Q: The target is a bacterial insertion element protein of the IS3 family.

Its sequence: MQVGRDRLFSILRERRLLVARKRAYHKTTDSHHRFRRHPNLLKPGPDQVVPSGPEQVWVADITYLPTQEGVAYLSLVTDAYSRKIVGYHVHESLHTESVAQALRRAVRQRQTVQPLIHHSDRGSQYCSGLYQALHAKHDIRCSMTDGYDCYQNALAERVNGILKTELLLQRPQDLAQAKKMVSESVAIYNRERPHLSLRYQTPDAMHRAFG

The starting minibinder: SELELAMYRYAARIVRREFDHHLGDEAPSMSSEEIEEDYAILIRFLYPDFSEDDVEAVLEILR

Structure prediction before any mutation:
Amino acid sequence: MQVGRDRLFSILRERRLLVARKRAYHKTTDSHHRFRRHPNLLKPGPDQVVPSGPEQVWVADITYLPTQEGVAYLSLVTDAYSRKIVGYHVHESLHTESVAQALRRAVRQRQTVQPLIHHSDRGSQYCSGLYQALHAKHDIRCSMTDGYDCYQNALAERVNGILKTELLLQRPQDLAQAKKMVSESVAIYNRERPHLSLRYQTPDAMHRAFG
Amino acid sequence: SELELAMYRYAARIVRREFDHHLGDEAPSMSSEEIEEDYAILIRFLYPDFSEDDVEAVLEILR
């Protein structure tokens, strides 16, 4: 079977052009609501919380994941120490119930009972009673970016960028394919993606060293 | 270096996945030379800033 080089290049170029290289600009959306402000525990300064091991600080974000047939979203929960994605959910709805599934999955994988901080922007989903009840149930302390400035969640945005530019290289056809692609991409990211900030270790290796 | 090797292993994993996705059904009928040639095409496409030494390092892992 012969596949000409020009044809292979054309197929690859076309597919790469169809997958938009989304920067992590997906707005974490409705920051103009009336919910009470939670402090930013990760703010640089003398009171900054800096994790010394896994399961001390998680960062969360919601990112846009377009499909050929419509729109999907990816909710991620990432461990700030190990860079491991500890929970994720691919969904079509921005309702809090869908977003909360990522946190439920992260909590299910949790191996310690030590104090844990969840950090996000001030999106209405994260501020909602449903989401905050999940924090209360699991003794998770809430941290959020300052005021309306959602750009202070840089680690979550970096993880989104890595997934989209290095792993999610093709536009999924539909939600089912998006779920399969994300599942595979998260597994590769956790097991095999080296991080300079982790002295070239992978997220899984760094997460296990303390777990 | 440790960074270069880690980077090449990660690149090899991505290249293998893309090869399996695009050519997996055809791979049993392909010669090893054809497979390696297509790996090289994928490496250069996915990592346009890689030198030919980088490409060869990734190919060595894929073998």
């Amino acid at each position: 079977m012969q596949v000409g080089r020009d044809r292979l290049f054309s197929i690859l170029r076309e597919r790469r052009l169809l997958v938009a290289r989304k920067r992590a600009y997906h707005k974490t959306t409705d920051s103009h609501h009336r919910f009470r402000r939670h402090p930013n525990l990760l703010k640089p300064g003398p009171d900054q919380v800096v994790p010394s091991g896994p399961e001390q600080v998680w960062v969360a974000d919601i990112t846009y994941l377009p499909t050929q047939e419509g729109v999907a979203y990816l909710s991620l929960v990432t461990d700030a120490y190990s860079r491991k994605i500890v929970g994720y959910h691919v969904h079509e709805s921005l309702h809090t119930e869908s977003v909360a599934q990522a946190l439920r999955r992260a909590v299910r994988q949790r191996q310690t009972v030590q104090p844990l901080i969840h950090h996000s922007d001030r999106g209405s989903q994260y501020c909602s009673g449903l989401y905050q009840a999940l924090h209360a149930k699991h003794d998770i302390r809430c941290s959020m970016t300052d005021g309306y400035d959602c750009y202070q969640n840089a680690l979550a945005e970096r993880v989104n960028g890595i997934l989209k530019t290095e792993l999610l290289l093709q536009r999924p056809q539909d939600l089912a394919q998006a779920k399969k692609m994300v599942s595979e991409s998260v597994a590769i990211y956790n097991r095999e993606r080296p991080h300079l900030s982790l002295r070239y270790q992978t997220p899984d290796a760094m997460h296990r060293a303390f777990g | 270096s440790e960074l270069e090797l880690a980077m090449y292993r990660y690149a090899a994993r991505i290249v293998r996945r893309e090869f399996d996705h695009h050519l997996g059904d055809e791979a049993p009928s392909m010669s090893s030379e054809e497979i390696e040639e297509d790996y090289a095409i994928l490496i250069r496409f996915l990592y346009p800033d890689f030198s030919e030494d980088d490409v060869e390092a990734v190919l060595e892992i894929l073998r």

A: All structures and binding outcomes here are computed predictions, not measurements.

Q: If we put alanine in place of the binder's Glu37, should we expect an improvement?

A: No, expect no meaningful change. Glu37, on the second helix, forms a salt bridge with the target's Arg5, which alanine hardly reaches. That charge pair seems dispensable. The starting design remains the incumbent, the best design so far.

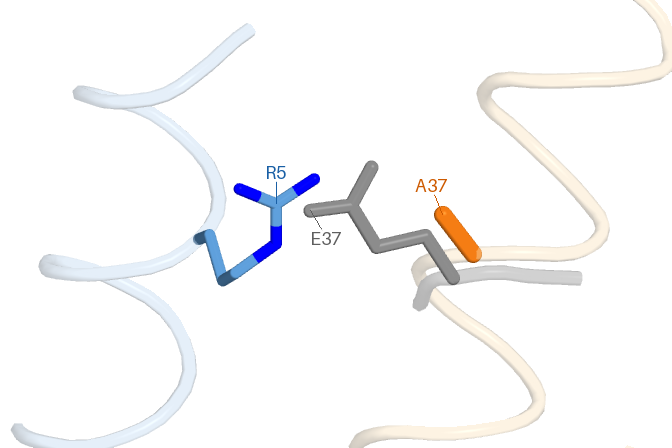
Alanine (orange) in place of binder Glu37 (gray), with target Arg5 (blue). Dashes in these pictures mark polar contacts in a single prediction; the discussion ignores those that don't recur across predictions.

Q: In the model, does phenylalanine in place of the binder's Leu23 tighten or loosen the complex?

A: Neither, so the incumbent stays. Leu23, on the first helix, has no consistent partner, whereas the modelled ring lies against the target's Arg7, Leu8 and Ile11. Binder His22 and Glu26 gain contacts too, but the second helix loses some with target Phe9, Leu12 and Arg13. The gains and losses may cancel.

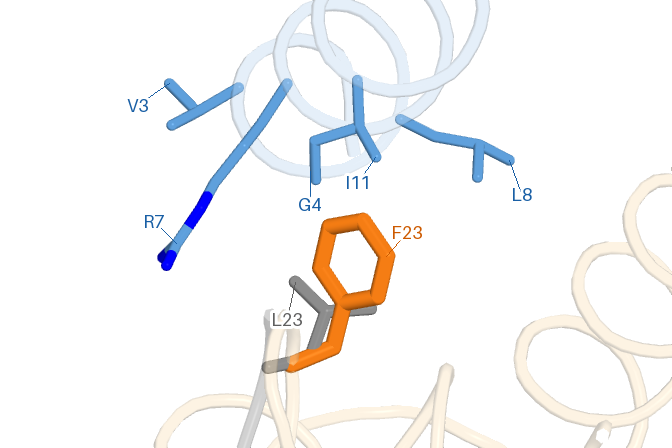
Phenylalanine in place of binder Leu23, with target Arg7, Leu8 and Ile11.

Q: Does methionine in place of the binder's Ala6 reduce affinity?

A: Yes, predicted affinity decreases. Ala6, on the first helix, rests against the target's Pro194, and with methionine the binder cannot be placed reliably. A long side chain may not fit where a methyl group does.

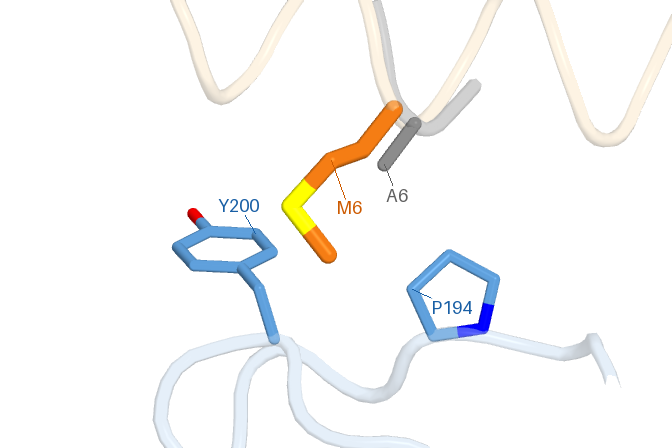
Methionine in place of binder Ala6, with target Pro194 and Tyr200.

Q: How does the variant with tyrosine in place of the binder's Leu23 fare against the incumbent?

A: It is predicted to fare about equally and is not kept. Where leucine has no regular contact, tyrosine only grazes the target's Arg7, while binder Phe45 trades target Arg13 for Arg15. Neither aromatic residue offers a net benefit here.

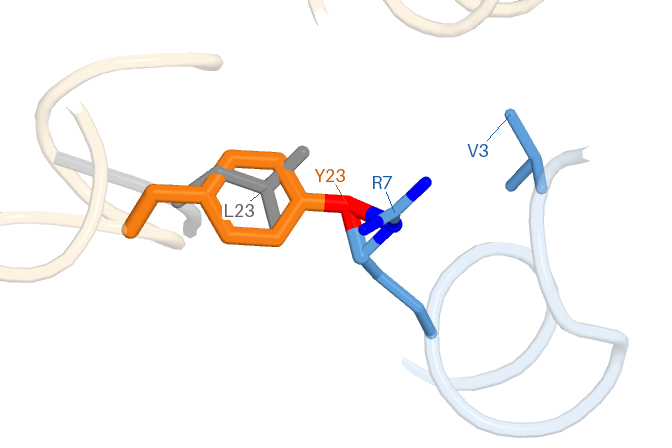
Tyrosine in place of binder Leu23, with target Val3 and Arg7.

Q: Should we expect tyrosine in place of the binder's Leu42 to help?

A: No, expect a decline. Leu42, on the second helix, makes a nonpolar contact with the target's Leu12, and the variant has no dependable docked arrangement. Tyrosine's shape or polar hydroxyl may suit this greasy surface poorly.

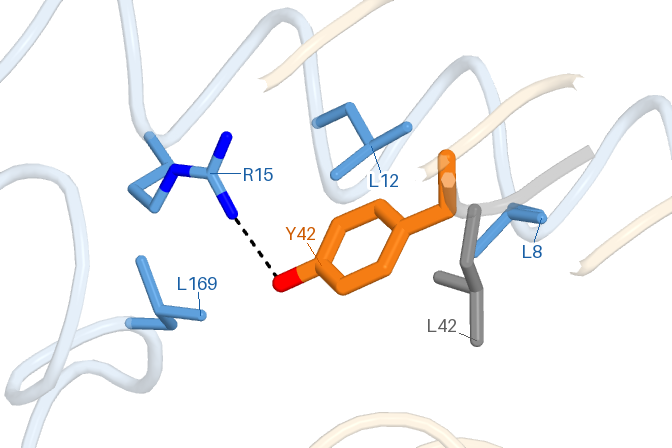
Tyrosine in place of binder Leu42, with target Leu8, Leu12, Arg15 and Leu169.

Q: Does valine in place of the binder's Ala6 tighten or loosen the modelled complex?

A: It loosens the modelled complex. Alanine's contact with the target's Pro194 gives way to an uncertain placement. Since valine and methionine both do worse, this spot probably has room only for a small side chain.

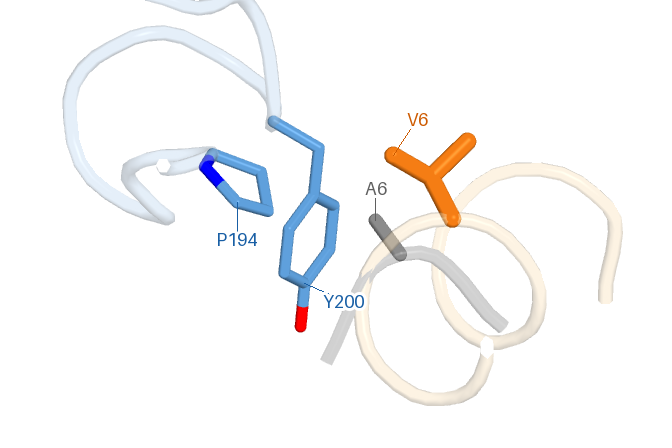
Valine in place of binder Ala6, with target Pro194 and Tyr200.

Q: Does isoleucine in place of the binder's Asp38 lower affinity?

A: Yes, predicted affinity falls sharply. Asp38 has no consistent target contact in the incumbent, and the variant's position is unresolved, so contacts do not explain the drop. Isoleucine's branched bulk might disturb how the second helix sits.

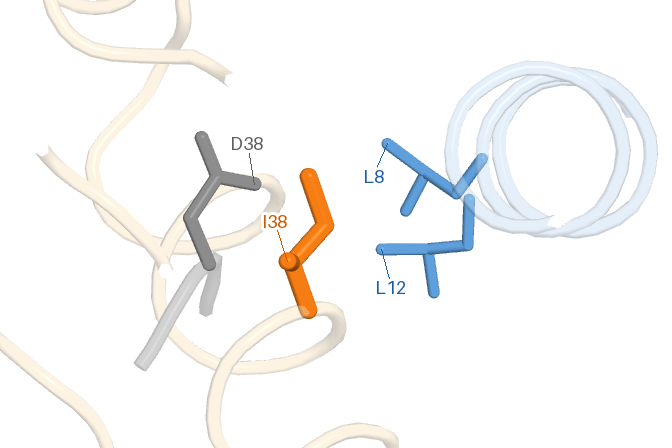
Isoleucine in place of binder Asp38, with target Leu8 and Leu12.

Q: How does the variant with proline in place of the binder's Leu46 compare?

A: It is predicted to fare worse. Leu46, at the end of the second helix, only brushes the target's Arg16 and Leu169, yet with proline no clear binding arrangement emerges. Proline lacks a backbone hydrogen-bond donor and may distort that last turn.

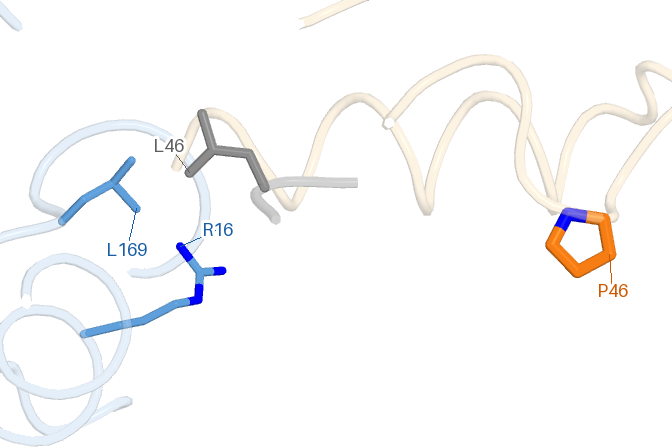
Proline in place of binder Leu46, overlaid on the earlier design's pose, with target Arg16 and Leu169.

Q: If we introduce leucine in place of the binder's Glu26, should the design improve?

A: No, expect little change, and the incumbent stands. This first-helix position switches from the target's Met1 to its Arg7. Binder His22 and Leu23 gain contacts, but binder Leu42 leaves target Leu12 and binder Phe45 leaves target Arg13. One helix seems to gain what the other loses.

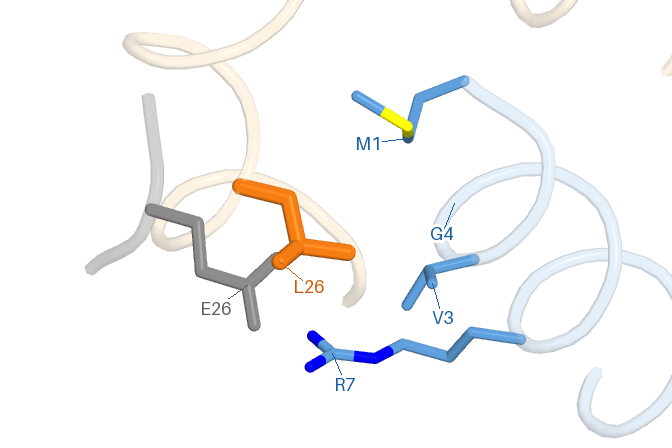
Leucine in place of binder Glu26, with target Met1 and Arg7.

Q: Does isoleucine in place of the binder's Leu46 tighten or loosen the complex?

A: It tightens the modelled complex, and this variant becomes the incumbent. Where leucine skims the surface, isoleucine settles against the target's Glu166 and Leu169, perhaps because branching nearer the backbone fits better. Binder Met7, His22 and Tyr47 also pick up target Tyr200, Ile11 and Glu166, respectively. These gains apparently outweigh losing binder Arg17's hydrogen bond to target Ser185 and binder Phe45's contact with target Arg13.

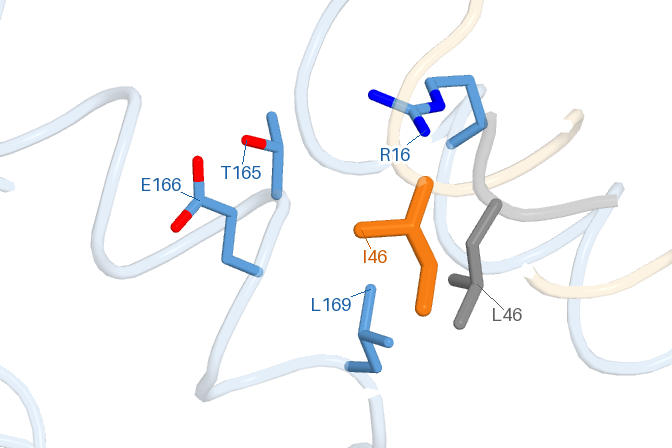
Isoleucine in place of binder Leu46, with target Arg16, Glu166 and Leu169.

Q: With Ile46 carried forward, does tyrosine in place of the binder's His21 reduce affinity?

A: Yes, computed affinity decreases. His21, on the first helix, both touches the target's Gln170 and hydrogen-bonds to it. Tyrosine keeps the touch but loses the bond, suggesting that a well-placed polar atom matters more than a larger ring.

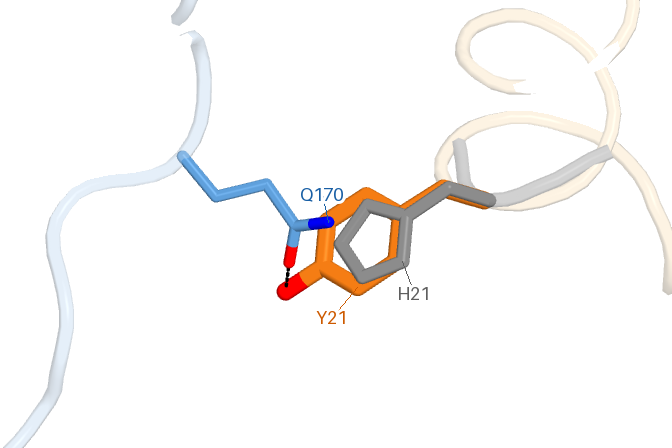
Tyrosine in place of binder His21, with target Gln170.

Q: How does the variant with serine in place of the binder's Asp38 fare?

A: About equally, by prediction, so it is not adopted. In this incumbent Asp38 forms a salt bridge with the target's Arg5. Serine gives that up and only just reaches target Leu8, while binder Ile41 gains a contact with target Arg5 that may compensate.

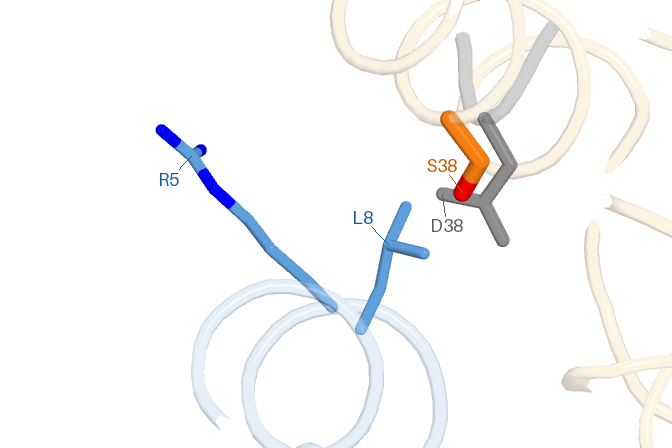
Serine in place of binder Asp38, with target Arg5 and Leu8.

Q: If the binder has arginine in place of Glu4 and alanine in place of Tyr10, should we expect improvement?

A: No, expect a large decline. On the first helix, Glu4 scarcely meets the target's Tyr200, but Tyr10 hydrogen-bonds to target Glu166 and lies against target Glu192, Arg193 and Pro194. The variant has no trustworthy placement. Losing the tyrosine is the likelier cause, though its effect cannot be separated from the charge reversal.

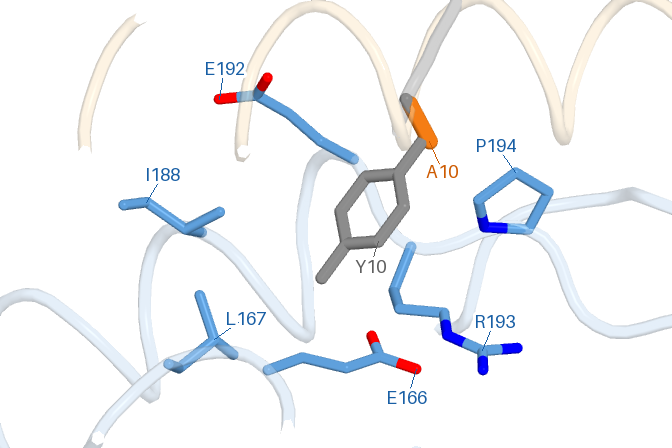
Alanine in place of binder Tyr10, overlaid on the earlier design's pose, with target Glu166, Glu192, Arg193 and Pro194.

Q: Do phenylalanine in place of the binder's Ile41 and tryptophan in place of its Leu42 together tighten or loosen the complex?

A: Neither; modelled binding is about the same, and the incumbent stays. Binder position 41 exchanges the target's Phe9 for its Leu12. Tryptophan loses leucine's contact with target Leu8 without finding a regular partner, and binder His22 loses target Ile11. Bigger rings seem tolerated in this pairing but bring no advantage.

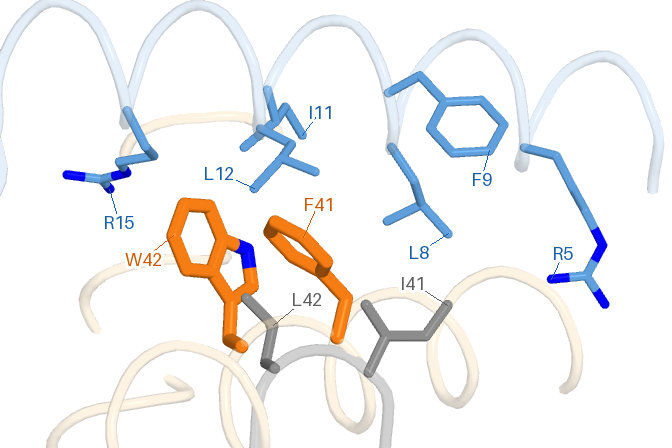
Phenylalanine and tryptophan in place of binder Ile41 and Leu42, with target Leu8, Phe9 and Leu12.

Q: Does valine in place of the binder's Phe45 cost affinity?

A: Yes, affinity is predicted to drop. Phe45, on the second helix, spans the target's Leu12 and Arg16, and its backbone hydrogen-bonds to that arginine. Valine keeps only the leucine contact, probably because it is too short to cover both.

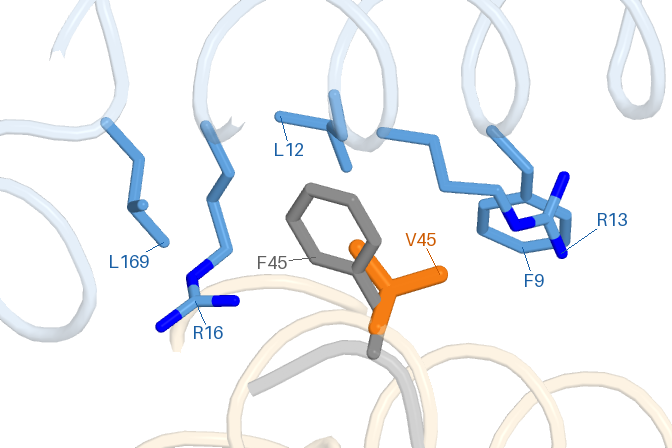
Valine in place of binder Phe45, with target Leu12 and Arg16.

Q: How does the variant with glycine in place of the binder's Leu3 compare with the incumbent?

A: It is predicted to fare better and becomes the incumbent. Leu3, near the start of the first helix, leans on the target's Tyr200, which glycine hardly contacts. Nothing new appears elsewhere, so the contacts leave this gain unexplained.

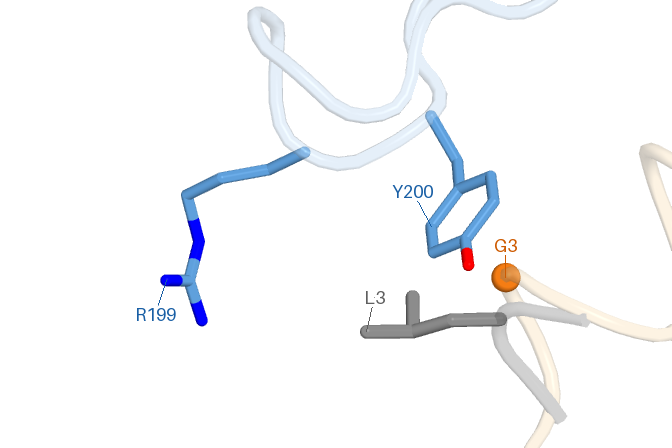
Glycine in place of binder Leu3, with target Arg199 and Tyr200.

Q: Keeping Gly3 and Ile46, should we expect the binder to improve with histidine in place of Glu18 and proline in place of Asp38?

A: Yes, improvement is expected, and both edits are kept. On the first helix, His18 retains glutamate's contact with the target's Leu169 and adds a hydrogen bond to the backbone of target Glu166. Removing a negative charge near that acidic residue may also help. Pro38 meets target Met1, giving up aspartate's contacts with target Arg5 and Leu8, salt bridge included.

Elsewhere, binder Glu4, Ile14 and Arg17 gain contact with target Tyr200, Glu166 and Leu169, respectively, while binder Arg13, His21 and Ile46 lose some packing. Neither edit can be credited alone.

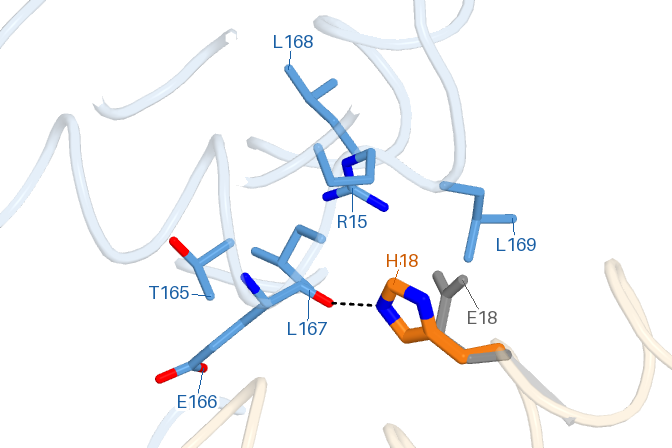
Histidine in place of binder Glu18, with target Glu166 and Leu169.

Q: Which design is best overall?

A: The binder with glycine in place of Leu3, histidine in place of Glu18, proline in place of Asp38 and isoleucine in place of Leu46. It is predicted to bind far better than the starting design, with a confidently modelled interface.

Its sequence: SEGELAMYRYAARIVRRHFDHHLGDEAPSMSSEEIEEPYAILIRFIYPDFSEDDVEAVLEILR

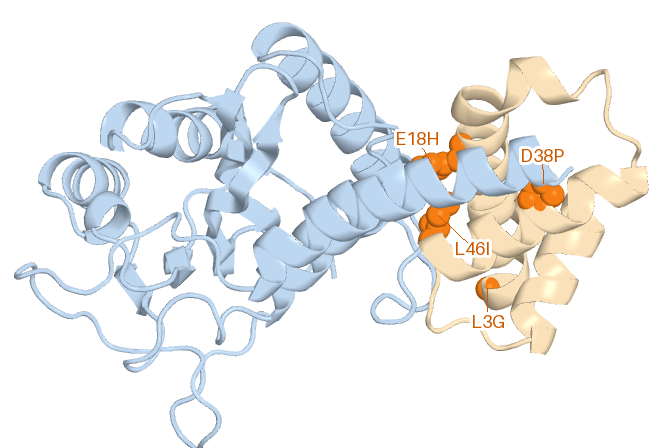
The whole final complex, with the target pale blue, the binder pale orange and the side chains that differ from the start as orange spheres.

Q: What does this target want from a binder?

A: On the binder's first helix, the predictions favor rings that also make hydrogen bonds: Tyr10 against target Glu166 and the stretch from Glu192 to Pro194, and His21 bonded to target Gln170. Binder His18 fits that theme, though it is supported only together with Pro38. Small residues are favored at binder positions 3 and 6.

On the second helix, they favor nonpolar side chains of suitable shape: binder Ile41 and Leu42 around target Leu8, binder Phe45 across target Leu12 and Arg16, and binder Ile46 beside target Glu166. Either salt bridge to target Arg5 seems individually dispensable, and extra nonpolar contact near target Arg7 brings no net gain.

In the binder, the predictions argue against enlarging Ala6, shortening Phase45, or removing Tyr10 along with reversing Glu4's charge. They also disfavor tyrosine at position 21 or 42, isoleucine at 38 and proline at 46.